# Designing a minibinder against a DUF6934 family protein

The target is a DUF6934 family protein from an unclassified Flavobacterium.

Target sequence: MNFSIYKLYPNDDFTVFQFVSLGSKGQILKVIRFYPTSNPKVYNLGLADVRYVDEKEGVITVDDQRVSNNGDIEKIMRTVASSICIFGQHYPDIFVLFGSGSPVRRRLYRMIMQKYFVEISKTFILFGAKRQDDGKIVNVPFCFNVNGDGFFIKFNI

Starting binder: SLEEYVKKLSPESRKVYEELVEKIKKEKDEEKRFKLKSGVASFLMKKFPDDPEARQAIADAFINYNP

Computed backbone of the complex, before any changes:
């Protein structure tokens, strides 16, 4: 019922977006990355916390393997959807692959897409993703009630 | 302003902040500079929890919306 999103801070080519999550764990800087796959028409979407790591050499890293739960998952997902819209406006022929790394995140993404399907479908075309025996991921029809290996989305001008 | 919040840091945290800012100034690689700026922003946001003015000042200074 809250349709607000977090303010997005994009980089200069709109492949990286930052926002500050506000919730039970305080304020957590998060980064959304759109990064290429071996298929030039497909980019991965990743969401991660930005962490300062004080190593001996003072290295600062973005931890793309961990996403903390701040109690704001629907607002985060709406924020991610907004970033996909912006990315798609700049790269309309590219499919975005997401939800491939975590069964828990895939379930959450499916729930959000089911809830907002009509709204999302005004802007995007949704596909399911299926991992083949050779490890390739291919498009399949999107189905609300079938577990898959992730999702593809493409901007629908 | 960001300067007001930097003055509120502990001496140890201010030293860390100043060293990171100097690294940003010297860093020519755009990807590394982006990561340093994001890291400084994350560091500072942990120091000023539940402070919307601090959050906005930190974002204005370090999150890359001024290309």
């Amino acid at each position: 019922m809250n349709f607000s999103i977090y303010k997005l801070y994009p980089n200069d080519d709109f492949t990286v977006f930052q926002f500050v999550s506000l919730g039970s764990k305080g304020q957590i800087l998060k980064v959304i990355r759109f990064y290429p796959t071996s298929n030039p028409k497909v980019y991965n979407l990743g969401l991660a916390d930005v962490r300062y790591v004080d190593e001996k050499e003072g290295v600062i890293t973005v931890d793309d393997q961990r996403v903390s739960n701040n109690g704001d998952i629907e607002k985060i997902m709406r924020t991610v959807a907004s970033s996909i819209c912006i990315f798609g406006q700049h790269y309309p022929d590219i499919f975005v692959l997401f939800g491939s790394g975590s069964p828990v995140r895939r379930r959450l993404y499916r729930m959000i897409m089911q809830k907002y399907f009509v709204e999302i479908s005004k802007t995007f075309i949704l596909f399911g993703a299926k991992r083949q025996d050779d490890g390739k991921i291919v498009n399949v029809p999107f189905c609300f009630n079938v577990n898959g290996d992730g999702f593809f989305i493409k901007f629908n001008i | 302003s960001l300067e007001e919040y930097v003055k509120k840091l502990s001496p140890e945290s201010r030293k860390v902040y100043e060293e990171l800012v100097e690294k940003i100034k010297k860093e020519k690689d755009e990807e590394k500079r982006f990561k340093l700026k994001s890291g400084v922003a994350s560091f500072l946001m942990k120091k000023f929890p539940d402070d919307p003015e601090a959050r906005q000042a930190i974002a204005d200074a370090f999150i890359n919306y001024n290309p």

All structures and outcomes here come from computation, and none is measured by experiment.

1. Against the starting design, our first reference, the substitutions V16T, F48L and Y65I are predicted to leave a better binder. Loop residue Ile65 rests against the target's Asn11 and Asp12, whereas tyrosine only grazed Pro10. Thr16, like valine, merely brushes target Tyr52, and Leu48 gives up a backbone hydrogen bond to target Gln27. The binder's Ile63 also gains target Leu29, so added packing may explain the gain. This variant becomes the reference.

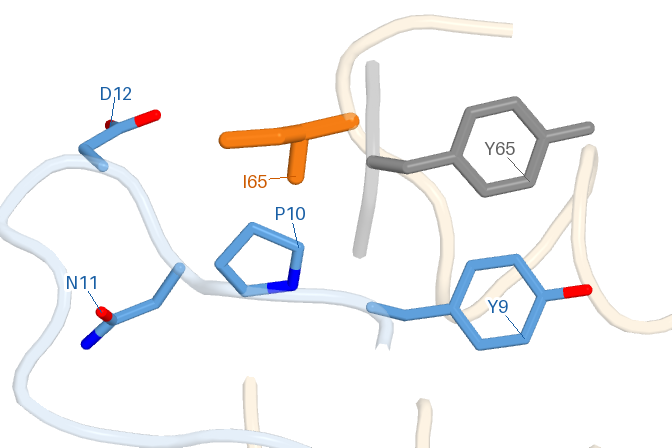
Y65I beside target Tyr9, Pro10, Asn11 and Asp12, with the old side chain gray, the new one orange and target residues blue. Here and below, any dashes link polar atoms that lie close in one sampled model; the text counts only contacts that most of the models share.

2. It seems that S38A, I63V and I65F, placed in the reference, are strongly unfavorable to predicted binding. No reliable pose emerges, so we can only ask what is at risk. Alanine lacks the hydroxyl that bonded to target Gln18, valine shortens the side chain lying against target Tyr9, Gln18 and Leu29, and phenylalanine enlarges loop position 65.

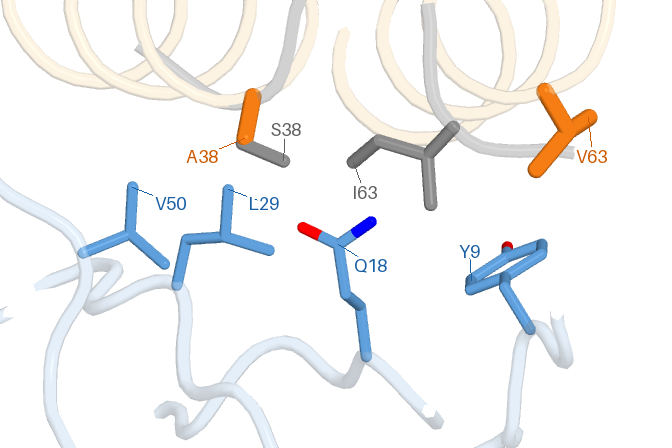
I63V and S38A, overlaid on the earlier pose, with target Tyr9, Gln18, Leu29 and Val50.

3. Per the model, binding after L20Q, K35R and I65V moves upward. In helix 2, Gln20 trades leucine's contact with target Tyr52 for packing on Ile60 and a hydrogen bond to the Gly58 backbone. In helix 3, where lysine hardly met the target, Arg35 forms a salt bridge with its Asp64, despite the like charge of its Arg33 nearby. Binder Ser13 and Thr16 also engage, bonding to target Glu55 and packing on Gly58 and Ile60, respectively. These gains plausibly outweigh Val65's looser contact and the loss of Ser38's hydrogen bond. This variant becomes the reference.

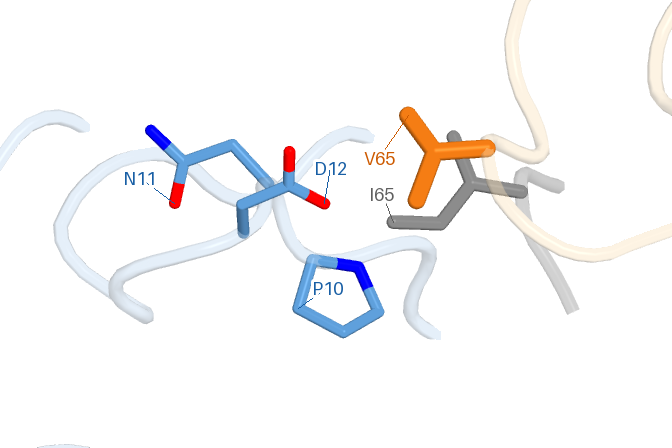
I65V beside target Pro10, Asn11 and Asp12.

4. Against the reference, F34Y, F43Y and R55K are predicted to leave a much poorer binder, with no dependable pose. In helix 3, Phe34 covers target Val16, Gln18 and Val31, and Phe43 covers Tyr52, Glu55 and Ile60; added hydroxyls may be costly to bury there. Lysine may not reproduce Arg55's hydrogen bond to target Gln27. Conservative substitutions are not necessarily harmless.

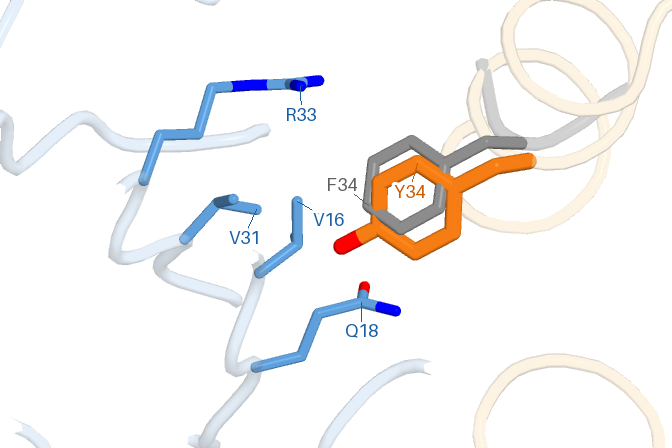
F34Y, overlaid on the earlier pose, with target Val16, Gln18, Val31 and Arg33.

5. V40R, R55A and I63F appear strongly unfavorable to predicted binding. In helix 4, Ala55 still touches target Gln27 but loses arginine's hydrogen bond and its packing on Val20 and Leu22. Phe63 keeps isoleucine's partners, while Arg40, at a marginal position, finds no lasting partner. The pose shifts, and new hydrogen bonds elsewhere apparently cannot offset the contacts lost by binder Ser13 and Thr16 as well.

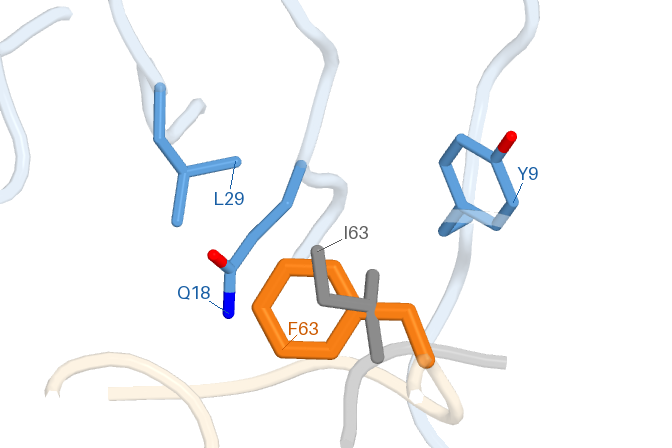
I63F among target Tyr9, Gln18 and Leu29.

6. Modelled binding after F43L, A59G and I63L moves sharply downward, and the binder cannot be placed reliably. Leu43 lacks the aromatic ring that met target Tyr52. Gly59 removes a methyl group from against target Tyr9 and may loosen helix 4, while Leu63 changes the branching beside that same tyrosine.

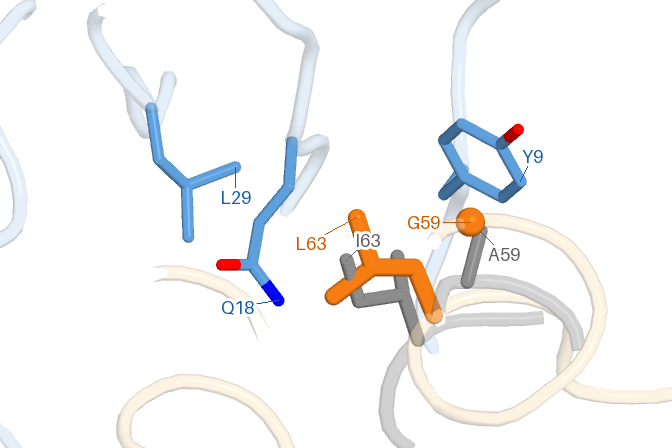
I63L and A59G near target Tyr9, Gln18 and Leu29.

7. Q20L, F34L and P49K are predicted to leave a far weaker binder, of uncertain pose. Leucine at 20 cannot make glutamine's hydrogen bond to target Gly58, and at 34 it offers less surface to target Val16 and Val31. Pro49 only skims target Gln27, but may stiffen the binder's loop.

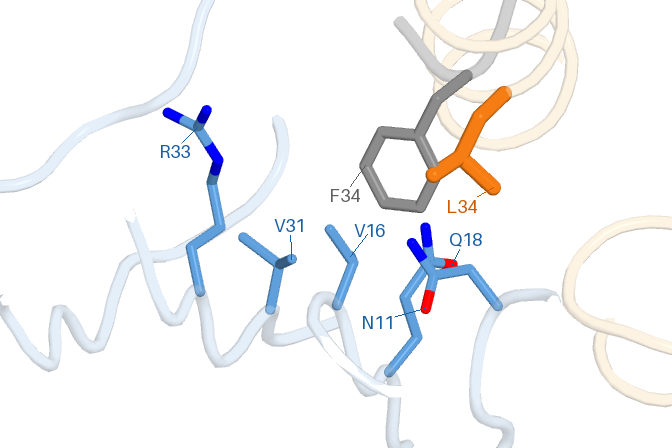
F34L near target Val16, Gln18, Val31 and Arg33.

8. It seems that A59D, N64E and V65F are highly unfavorable to modelled binding. No trustworthy pose results. Binder Ala59 and Asn64 both lie against target Tyr9, and an aromatic ring is probably a poor neighbor for new carboxylates. Phe65 adds bulk where valine just reached target Pro10 and Asp12.

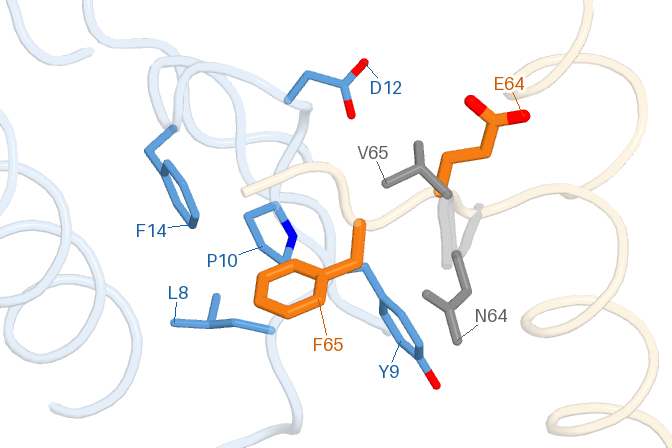
V65F and N64E, overlaid on the earlier pose, with target Tyr9, Pro10 and Asp12.

9. Per the model, binding after T16A, E31D and N64F moves steeply downward. Threonine sat against target Glu55, Gly58 and Ile60, but Ala16 scarcely reaches Ile60. In helix 3, Asp31 loses glutamate's salt bridge to target Arg33, presumably because it is shorter. Phe64, though larger than asparagine, only grazes target Tyr9, and binder Ser42 and Lys47 lose contacts with target Tyr52.

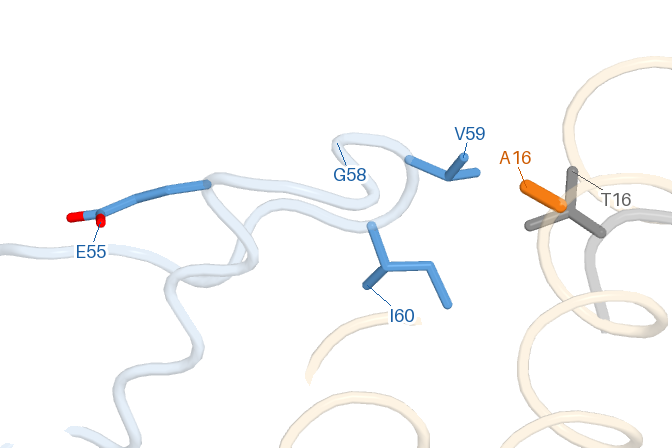
T16A beside target Glu55, Gly58, Val59 and Ile60.

10. Against the reference, E19D, G39S and M45G are predicted to leave a much poorer binder. Its placement is unresolved. Gly45 removes the helix 3 side chain that lay on target Val20 and Gln27. Ser39 may crowd target Val50, Ile60 and Val62, which glycine already brushes, while Glu19 had little contact to lose.

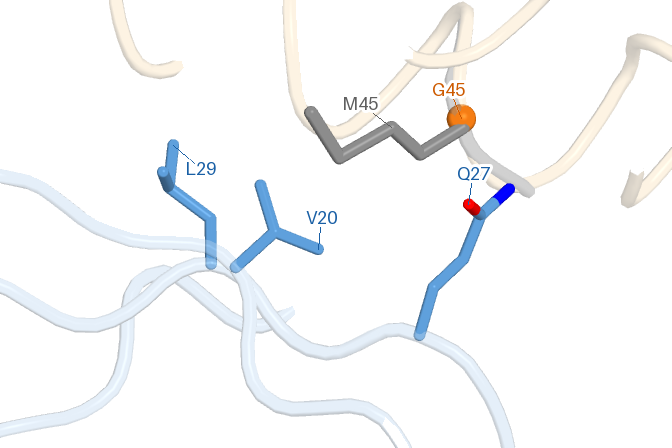
M45G, overlaid on the earlier pose, with target Val20, Gln27 and Leu29.

11. E12K, S42H and D50Q look strongly unfavorable to predicted binding, and no credible pose forms. Lys12 should relieve repulsion from target Glu55, but any benefit is hidden. Ser42, in helix 3, hydrogen-bonds to the backbone of target Val50 and Tyr52, where histidine may not fit. Gln50 alters a loop contact with target Gln27.

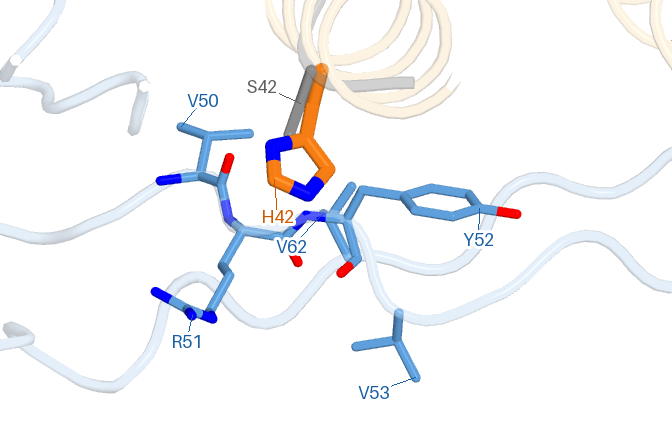
S42H, overlaid on the earlier pose, with target Val50, Arg51, Tyr52 and Val62.

12. Computed binding after Q56D, I63V and N64H moves far downward. In helix 4, the shorter Asp56 loses glutamine's hydrogen bond to target Tyr9, and His64 only skims that ring and Pro10. Val63 retains isoleucine's partners, so its contacts do not explain the decline. Binder Ser13, Phe34 and Lys46 also lose contacts.

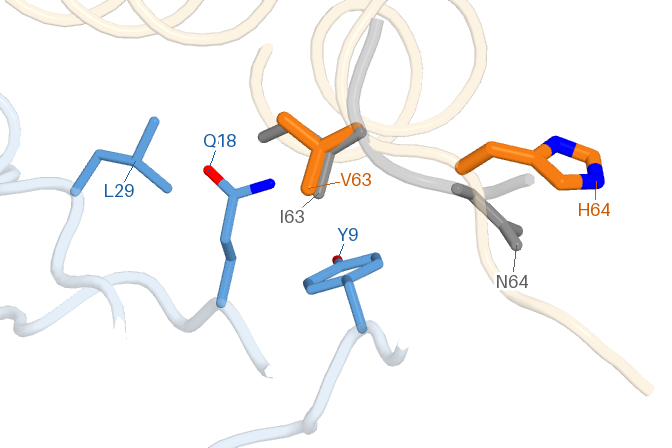
I63V and N64H near target Tyr9, Gln18 and Leu29.

13. K46R, Q56N and I63Y are predicted to leave a far poorer binder, without a settled pose. Arg46 keeps lysine's charge but changes the shape presented to target Tyr52. Asn56 may fall short of target Tyr9, as aspartate did, and Tyr63 brings bulk and a hydroxyl toward target Leu29.

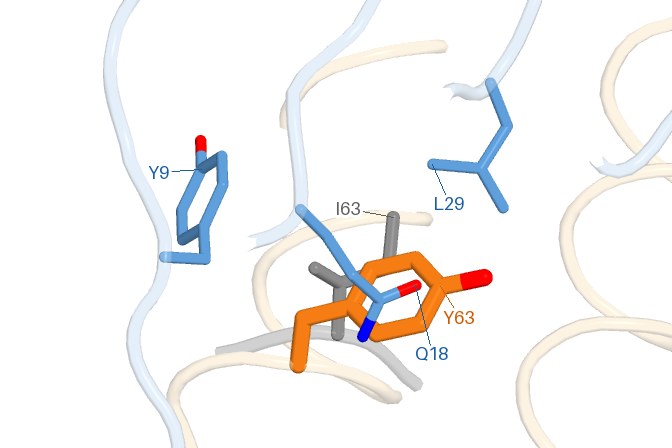
I63Y, overlaid on the earlier pose, with target Tyr9, Gln18 and Leu29.

14. It seems that T16I, F43Y and N64E are very unfavorable to modelled binding. Ile16 meets target Tyr52 instead of Glu55, Gly58 and Ile60. Tyr43 keeps Tyr52 but loses Glu55 and Ile60, and Glu64 hardly reaches target Tyr9. Binder Ser38 regains its hydrogen bond to target Gln18, as in variants 5, 9 and 12, so that bond alone does not mark a better design.

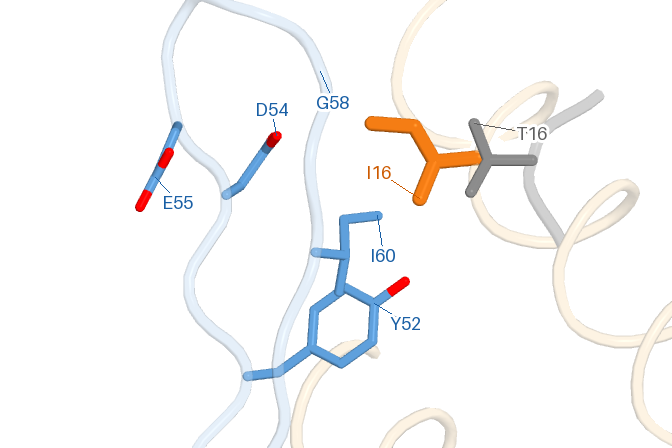
T16I near target Tyr52, Glu55, Gly58 and Ile60.

15. Per the model, binding after E19K, S42L and F43I moves sharply downward, and no pose is convincing. Leu42 has no hydroxyl to offer the target backbone, and Ile43 removes the neighboring ring from target Tyr52 and Ile60. Lys19 reverses a charge at the interface's edge, near target Gly58.

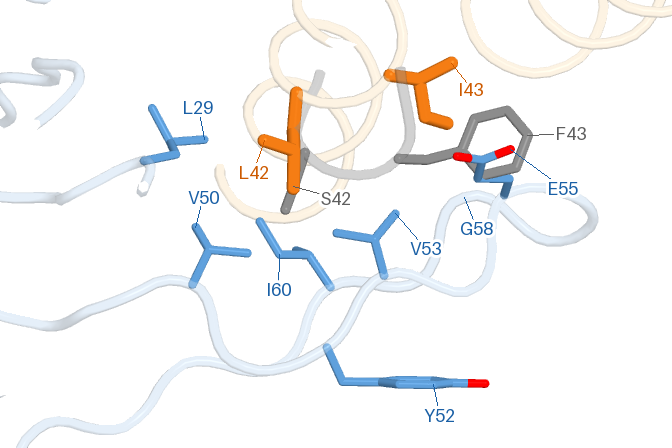
S42L and F43I near target Val50, Tyr52, Glu55 and Ile60.

16. Against the reference, R35H, V40A and A59S are predicted to leave a much weaker binder, again without a reliable pose. Histidine, shorter and mostly neutral, is unlikely to preserve the salt bridge to target Asp64. Ala40 trims a slight contact with target Ile60, and Ser59 puts a polar group against target Tyr9.

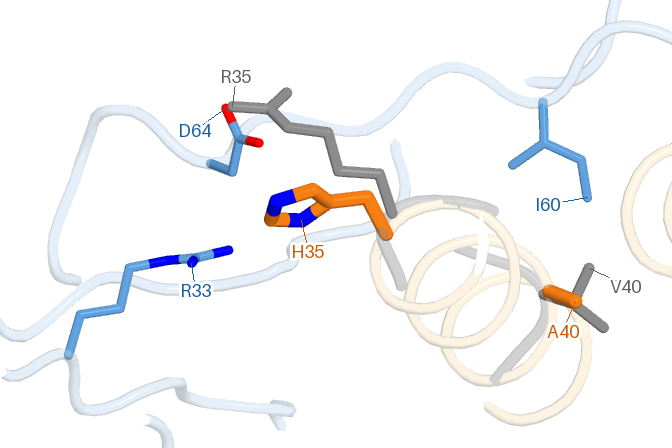
R35H and V40A, overlaid on the earlier pose, with target Arg33, Ile60 and Asp64.

17. T16I, F43Y and R55K appear strongly unfavorable to predicted binding. The pose is uncertain. Ile16 and Tyr43 already lost target Glu55 and Ile60 in variant 14, and Lys55 also risks arginine's hold on target Val20, Leu22 and Gln27. These substitutions recur in poorer variants, but none is tested alone.

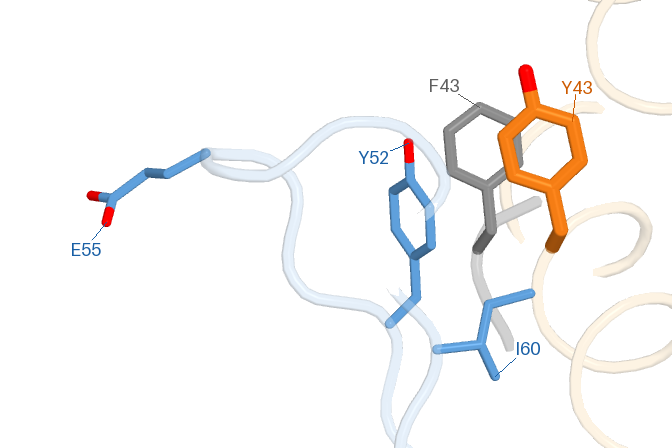
F43Y beside target Tyr52, Glu55 and Ile60.

The best design overall is variant 3, which carries V16T, L20Q, K35R, F48L and Y65V. It has a confidently modelled interface and is predicted to bind far better than the start.

Final binder: SLEEYVKKLSPESRKTYEEQVEKIKKEKDEEKRFRLKSGVASFLMKKLPDDPEARQAIADAFINVNP

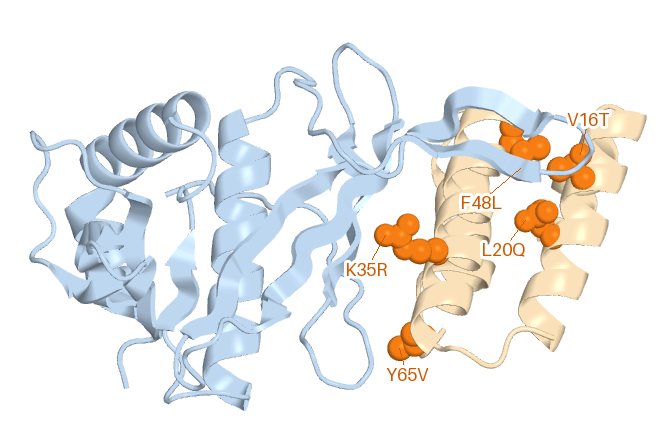
The final complex, with the target pale blue, the binder pale orange and side chains that differ from the start as orange spheres.

What does this target want? Because substitutions always come in groups, the preferences are inferences. The predictions favor nonpolar cover of the target's strands: binder Phe34 on Val16 and Val31, Phe43 on Tyr52 and Ile60, Met45 on Val20, and Ile63 on Tyr9 and Leu29. They favor small residues at close approaches, namely binder Thr16, Gly39, Ser42 and Ala59.

They also favor polar side chains of the right reach: binder Ser13 and Lys47 to target Glu55, Gln20 to the Gly58 backbone, Glu31 to Arg33, Arg35 to Asp64, Arg55 to Gln27, and Gln56 to Tyr9, with Asn64 resting on that ring. They argue against shortening these side chains, enlarging binder Ser42, swapping either interface phenylalanine even for tyrosine, or placing acidic residues against target Tyr9.